The target was the sister chromatid cohesion protein pds5-like from rosids.

Target sequence: MAPSSSSFARPLAVQLKLVGNGLLNAPSCVDELLALLNDAEDLLANVDQGQSIPRLDSLLPVMKALIADSLLKHSVEGVRVSVAYCLSEIMRISAPEEPYNDDQMKVIFELIVESFSKLSQASTQFYEKTLSILETVARVKACLLMLDLKCDTLVVQMFQNFWAFIRSDPTDDVLWAVEQIMTDILSE

Starting binder sequence: MTEKEKKYAKFIIKYLRKLARILEKKGKISEEAIEFFMKRAEKIDNLNDMIDYIFWFFDKLEKKN

Structure prediction before any mutation:
Amino acid sequence: MAPSSSSFARPLAVQLKLVGNGLLNAPSCVDELLALLNDAEDLLANVDQGQSIPRLDSLLPVMKALIADSLLKHSVEGVRVSVAYCLSEIMRISAPEEPYNDDQMKVIFELIVESFSKLSQASTQFYEKTLSILETVARVKACLLMLDLKCDTLVVQMFQNFWAFIRSDPTDDVLWAVEQIMTDILSE
Amino acid sequence: MTEKEKKYAKFIIKYLRKLARILEKKGKISEEAIEFFMKRAEKIDNLNDMIDYIFWFFDKLEKKN
């Protein structure tokens, strides 16, 4: 049975360290890799916002694993979307602190903006996870960092992904996140 | 255009104008090019054609970099 609200499950810190170490030695089998990434997603979603990354030693293995080229540039789309989701949660956890250096953050934003192209594909299996990424980065204002990093081409690409999303006729519930990101970027 | 499409067109034009101003301040596009681009985009009476024109414009701008 999945863990309940009782305390018999392993502490979150231990589970994060185990999953991170597993991702550092990522399985070659895609199904096993996706299962580990899904575990990481669930665990990261349970970490409170505003944590200082250095004070959470349990996050260090997963943070290191997620920025490996083998994961960031993985050939399987579902892996890249799962990596983007985990990274959006790490940005939420560390906000307003930058969890990675500037060069690493640029590559992370490339992946996140790539994932936003999935929003216009409402029938895709990735739509809900991509929508969660969008809502998370909107709430924590993560895209403001793109201006500081001078990612102008990527900002334009992101807006174009948003036009494609609007053309797909999304519900009003989800347009708030697009509007928030655009407003934040354009108020500077 | 339907009423819903008019809503989306207004939304797109609003944020497109603001984005173009930022790119002009950064030297990525001239004020004259913005005026030409925006006037044409605003006159397009079909939402999909407007969005296609916007995609074409930014593709051309990117290729000049």
């Amino acid at each position: 049975m999945a863990p309940s609200s009782s305390s018999f499950a392993r502490p979150l810190a231990v589970q994060l360290k185990l999953v991170g170490n597993g991702l550092l030695n990522a399985p070659s089998c895609v199904d096993e890799l996706l299962a580990l990434l899904n575990d990481a997603e669930d665990l990261l979603a349970n970490v409170d916002q505003g944590q200082s990354i250095p004070r959470l030693d349990s996050l260090l293995p997963v943070m290191k694993a997620l920025i490996a080229d083998s994961l960031l540039k993985h050939s399987v789309e579902g892996v890249r979307v799962s990596v983007a989701y985990c990274l959006s949660e790490i940005m939420r956890i560390s906000a307003p602190e930058e969890p990675y250096n500037d060069d690493q953050m640029k590559v992370i934003f490339e992946l996140i903006v790539e994932s936003f192209s999935k929003l216009s594909q409402a029938s895709t299996q990735f739509y809900e996870k991509t929508l969660s990424i969008l809502e998370t980065v909107a709430r924590v204002k993560a895209c403001l960092l793109m201006l500081d990093l001078k990612c102008d081409t990527l900002v334009v690409q992101m807006f174009q992904n948003f036009w494609a999303f609007i053309r797909s006729d999304p519900t009003d519930d989800v347009l708030w996140a697009v509007e928030q990101i655009m407003t934040d970027i354009l108020s500077e | 255009m339907t009423e819903k499409e008019k809503k989306y067109a207004k939304f797109i034009i609003k944020y497109l104008r603001k984005l173009a101003r930022i790119l002009e301040k950064k030297g990525k596009i001239s004020e004259e090019a913005i005026e030409f681009f925006m006037k044409r985009a605003e006159k397009i009476d079909n939402l999909n054609d407007m969005i296609d024109y916007i995609f074409w414009f930014f593709d051309k701008l990117e290729k000049k970099n």

All structures and outcomes described here were computed, and none was confirmed by experiment.

The first round introduced N48Q in the binder's third helix, where Asn48 lay against the target's Arg167. With this substitution, predicted binding got worse. The variant had no reliable pose, leaving it unclear why a slightly longer amide was unfavorable. The starting design remained the template, the running best on which each round was built.

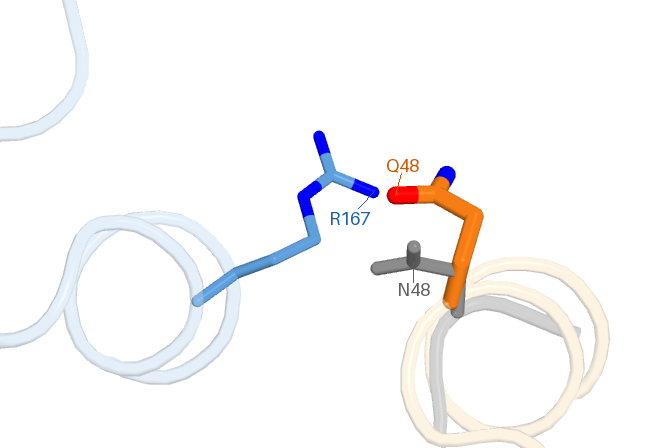
N48Q near the target's Arg167, with the old side chain in gray, the new one in orange and target residues in blue. In every panel, a dashed line is a polar contact in that particular model; the text goes by what most predictions agree on, which may be fewer bonds.

Round two combined K26R and N48L. Lys26, in the first helix, formed a salt bridge with the target's Asp152, while Asn48 touched Arg167. Predicted binding deteriorated, and the binder could not be placed with confidence. Arginine retained the charge and leucine removed a polar group, but their effects could not be separated.

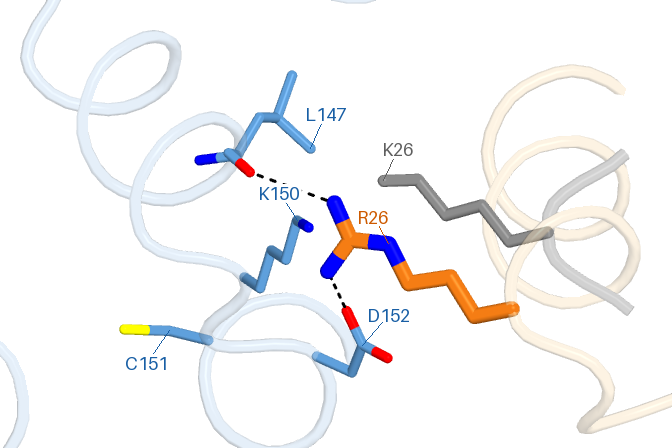
K26R with the target's Leu147, Lys150, Cys151 and Asp152.

Round three paired L23F with F58L. Both original residues touched the target's Val156, and Phe58, in the third helix, also met Gln160. The variant showed poorer predicted binding. Exchanging bulk between these hydrophobic positions gave no dependable pose from which to infer a cause.

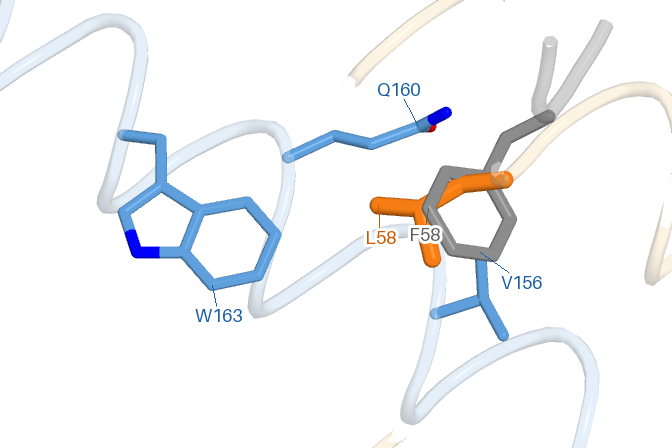
F58L with the target's Val156, Gln160 and Trp163.

Round four brought F58V and E62R. Phe58 rested on the target's Val156 and Gln160, whereas Glu62, one turn further along, only grazed Thr153. Given these substitutions, predicted binding rose sharply. Val58 kept both contacts, and Arg62 hydrogen-bonded to the target's Gln157. The binder also shifted, so that Lys4 gained a salt bridge to the target's Asp172, Lys7 traded Asp172 for Glu179, and Tyr8 moved its hydrogen bond from Asp169 to Glu179. A smaller side chain and a long hydrogen-bond donor may together have allowed a better seating. This variant became the template.

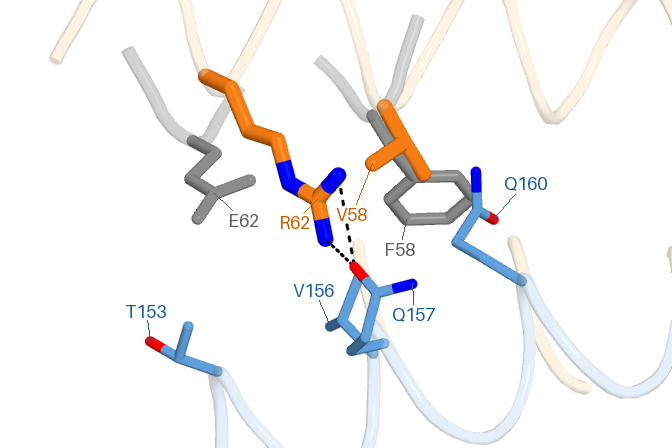
F58V and E62R with the target's Thr153, Val156, Gln157 and Gln160.

Round five made the substitution I54V in the third helix, where Ile54 leaned on the target's Trp163. The complex was predicted to form more readily. Val54 touched the same tryptophan, so the contacts did not explain the gain, although losing a methyl group may have eased the fit against the large ring. I54V joined F58V and E62R in the template.

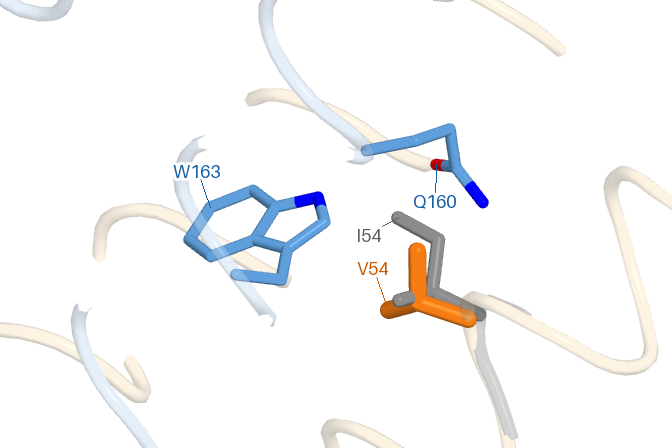
I54V with the target's Gln160 and Trp163.

Round six combined Y15T and R62V. Tyr15, in the first helix, covered the target's Phe159, Trp163 and Leu186, and Arg62 bonded to Gln157. For this pair, predicted binding got much worse. Thr15 hydrogen-bonded to Trp163 and touched Met182, while Val62 met Val156. The binder moved, breaking the bonds from Lys4 to Asp172 and from Lys7 and Tyr8 to Glu179. Both the missing ring and the missing donor may have contributed.

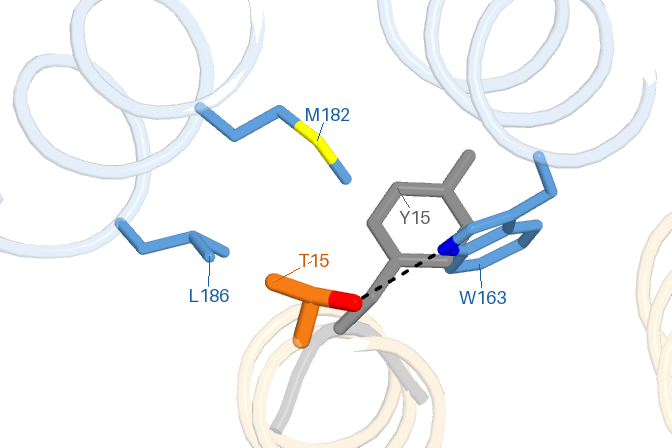
Y15T with the target's Trp163, Met182 and Leu186, the old binder being laid onto the new pose.

Round seven introduced Y8H. In the first helix, Tyr8 lay against the target's Ile166, Leu175, Glu179 and Met182 and hydrogen-bonded to the glutamate. Predicted binding deteriorated severely, and no trustworthy pose emerged. Histidine, being smaller and more polar, was probably a poor match for this largely hydrophobic site.

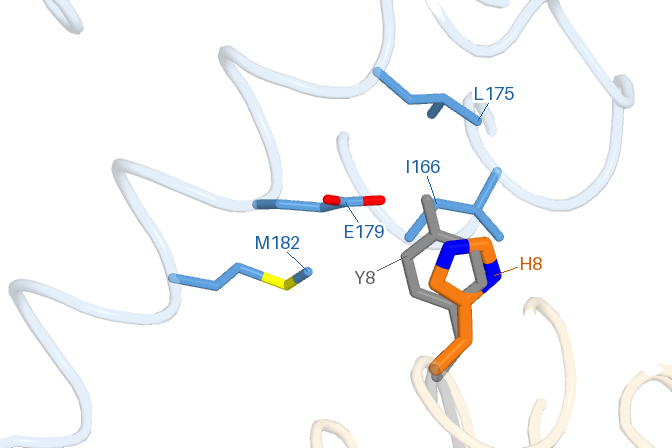
Y8H with the target's Ile166, Leu175, Glu179 and Met182, the variant being laid onto the earlier design's pose.

Round eight joined Y15T with F55S. Tyr15 sat on the target's Phe159, Trp163 and Leu186, and Phe55, in the third helix, on Gln160, Trp163 and Ala164. The variant showed far poorer predicted binding. Thr15 bonded to Trp163 and touched Met182 and Leu186, and Ser55 made a backbone hydrogen bond with Gln160. The pose shifted, again losing the bonds to Asp172 and Glu179. Small polar residues apparently could not replace the surface buried by two aromatic rings.

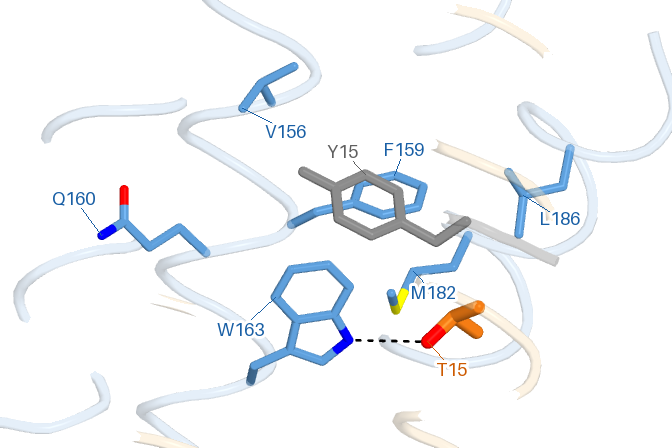
Y15T with the target's Val156, Phe159, Gln160, Trp163, Met182 and Leu186.

In round nine, I51D replaced a third-helix isoleucine that lay against the target's Trp163 and Arg167. Given this substitution, predicted binding dropped steeply. Asp51 formed a hydrogen bond with Trp163 and a salt bridge with Arg167, but the binder shifted and its Phe11 and Tyr15 both left the tryptophan. The new polar bonds probably did not repay the lost packing and the cost of taking a charge out of water.

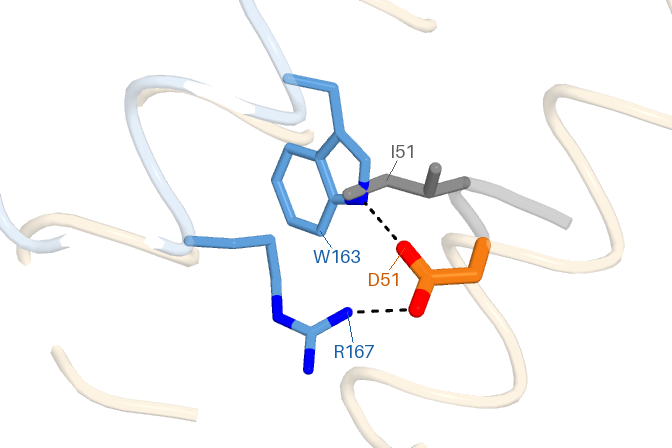
I51D with the target's Trp163 and Arg167, the old binder being laid onto the new pose.

Round ten made F55D, replacing the ring that covered the target's Gln160, Trp163 and Ala164. The complex was predicted to form less readily. Asp55 scarcely reached Gln160 and Trp163, and the binder's Phe11 and Val58 lost contact with Trp163 and Gln160, respectively. Despite new hydrogen bonds from Lys4 and Arg62, the short, charged side chain seemed to leave this surface poorly covered.

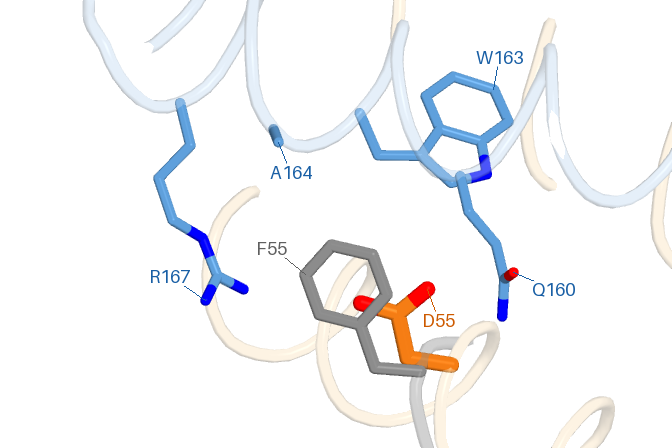
F55D with the target's Gln160, Trp163, Ala164 and Arg167.

Round eleven introduced Y15V at the tyrosine spanning the target's Phe159, Trp163 and Leu186. Here, predicted binding got much worse, and the binder's placement was uncertain. Since valine is hydrophobic but, like threonine, small and branched, the position probably needed the reach and flat face of a ring.

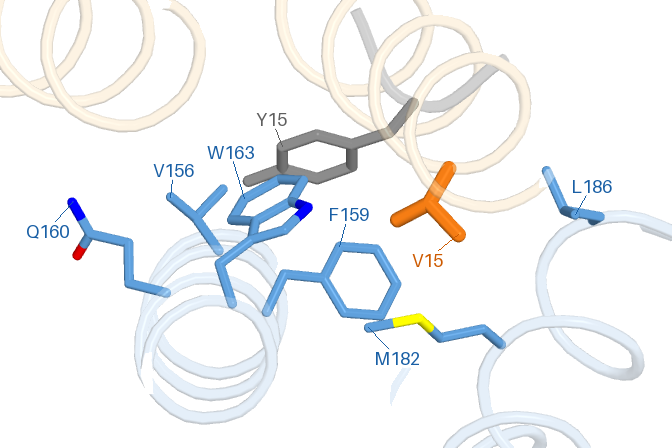
Y15V with the target's Val156, Phe159, Gln160, Trp163, Met182 and Leu186.

Round twelve combined I51T and D59G in the third helix. Ile51 touched the target's Trp163 and Arg167, while Asp59 had no persistent partner on the target. Predicted binding deteriorated greatly, with no reliable pose. Threonine reduces hydrophobic surface and glycine tends to destabilize helices, so either could have been responsible.

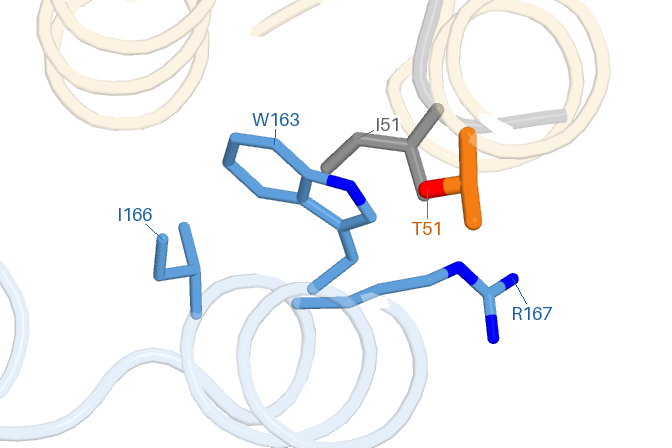
I51T with the target's Trp163, Ile166 and Arg167.

Round thirteen made R62Q at the arginine that hydrogen-bonded to the target's Gln157. The variant showed poorer predicted binding. Gln62 held no lasting contact, presumably because it was too short to bridge the gap. This suggested that Arg62 contributed to the gain in round four, without establishing the share of Val58.

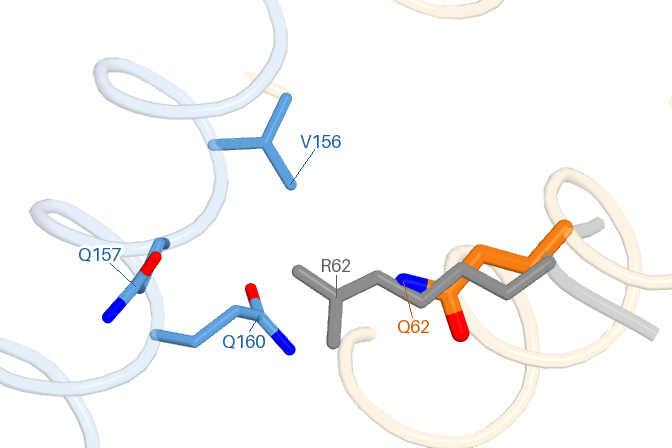
R62Q with the target's Val156, Gln157 and Gln160.

Round fourteen paired Y8H with F55S. Tyr8 contacted the target's Ile166, Leu175, Glu179 and Met182, and Phe55 its Gln160, Trp163 and Ala164. With both substitutions, predicted binding dropped sharply. His8 kept the hydrogen bond to Glu179 but lost Met182, and Ser55 merely brushed Trp163. The binder's Phe11 left Trp163, and Val58 lost both its partners. Preserving the hydrogen bond was apparently insufficient when so much packing was removed.

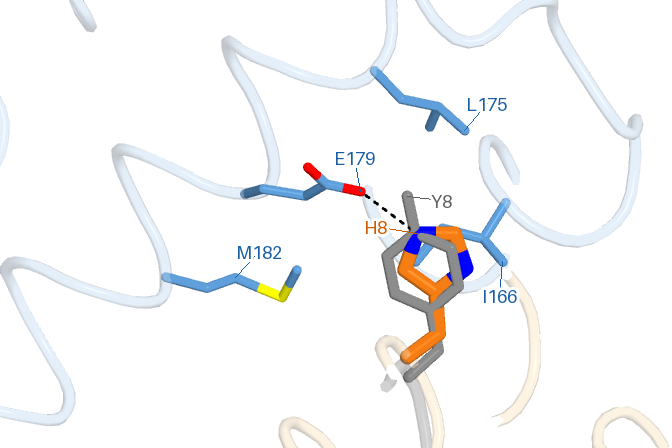
Y8H with the target's Ile166, Leu175, Glu179 and Met182.

Round fifteen applied I51T alone to the isoleucine beside the target's Trp163 and Arg167. The complex was predicted to form much less readily, and its geometry was unresolved. D59G was therefore not needed to account for the loss in round twelve. Together with I51D, this implied that position 51 required a nonpolar side chain.

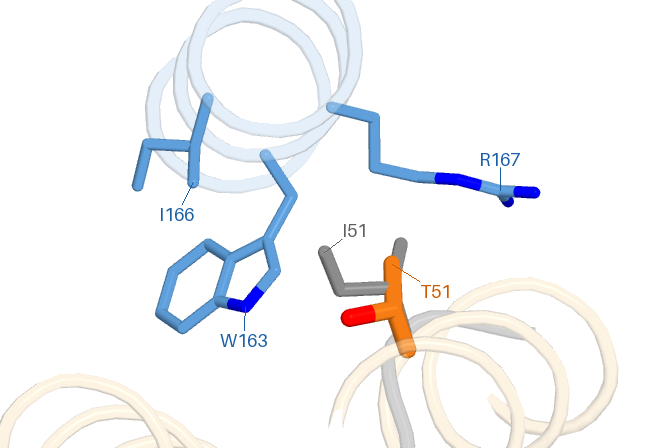
I51T with the target's Trp163, Ile166 and Arg167.

Round sixteen combined I22K and F55S. Ile22, in the first helix, made no consistent contact in the template, whereas Phe55 covered the target's Gln160, Trp163 and Ala164. For this combination, predicted binding got worse. Lys22 formed a salt bridge with the target's Asp152 and Ser55 a hydrogen bond with Gln160, but Val58 left Gln160 and Arg62 released Gln157. The loss resembled that with F55D and may have reflected the missing ring, although I22K could also have contributed.

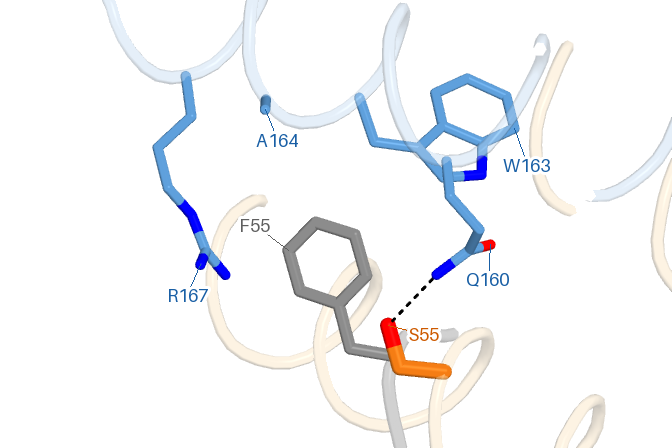
F55S with the target's Gln160, Trp163, Ala164 and Arg167.

Round seventeen joined I22K with K63A, near the end of the third helix. Neither original residue regularly touched the target. Predicted binding deteriorated severely. Lys22 again paired with the target's Asp152, and Ala63 made no lasting contact. The pose shifted, separating Phe11 and Tyr15 from the target's Trp163, and Tyr8 from Met182. That lost packing may explain the decline, but the contacts did not show which substitution caused it.

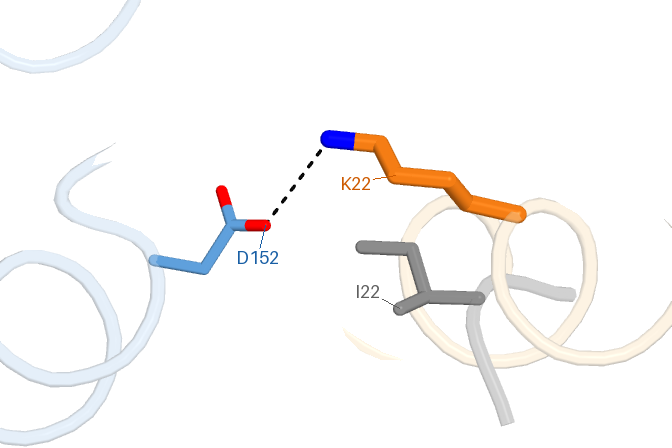
I22K with the target's Asp152.

Round eighteen combined Y8H and Y15T, replacing the tyrosine on the target's Ile166, Leu175, Glu179 and Met182 and the one on Phe159, Trp163 and Leu186. The variant showed far poorer predicted binding. His8 retained only Ile166, while Thr15 bonded to Trp163 and touched Met182 and Leu186. The salt bridges of Lys4 to Asp172 and Lys7 to Glu179 disappeared, suggesting that the tyrosines helped to position the whole first helix.

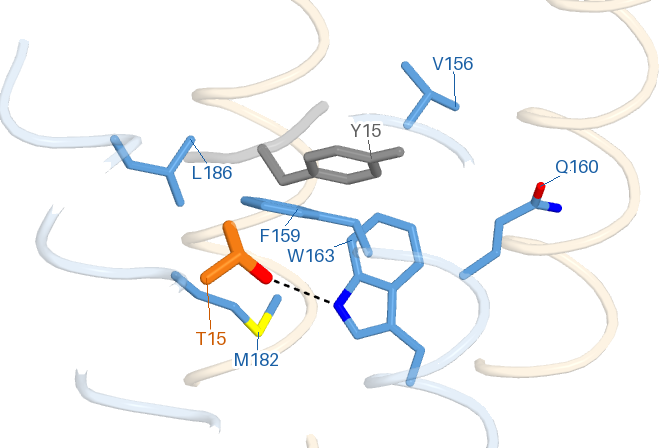
Y15T with the target's Val156, Phe159, Gln160, Trp163, Met182 and Leu186.

The best design overall was the template from round five, carrying I54V, F58V and E62R. It had a confidently modelled interface and was predicted to bind far better than the starting design.

Final binder sequence: MTEKEKKYAKFIIKYLRKLARILEKKGKISEEAIEFFMKRAEKIDNLNDMIDYVFWFVDKLRKKN

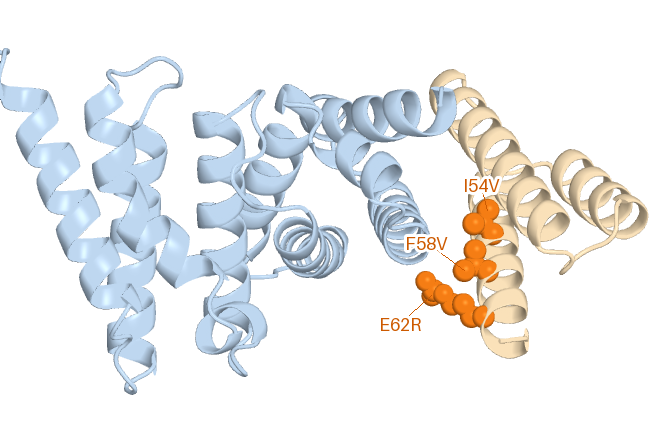
The final complex, with the target in pale blue, the binder in pale orange and the side chains that differ from the start as orange spheres.

On this target, the predictions favored hydrophobic packing around Trp163, supplied by the binder's Phe11, Ile12, Tyr15, Ile51, Val54 and Phe55. They favored large aromatic residues at positions 8, 15 and 55, with Tyr8 also bonding to the target's Glu179, and a nonpolar residue at 51. Compact valine was preferred at 54 and, in combination with Arg62, at 58, while position 62 was best served by a donor long enough to reach the target's Gln157. Around this core, the binder's Lys4 paired with the target's Asp169 and Asp172, Lys7 with Glu179, and Asp52 with Arg167, although these positions were never varied. Asn48 was better retained than lengthened to glutamine. Above all, the predictions disfavored shrinking the aromatic anchors or making the core polar, even where the replacement gained a hydrogen bond or salt bridge.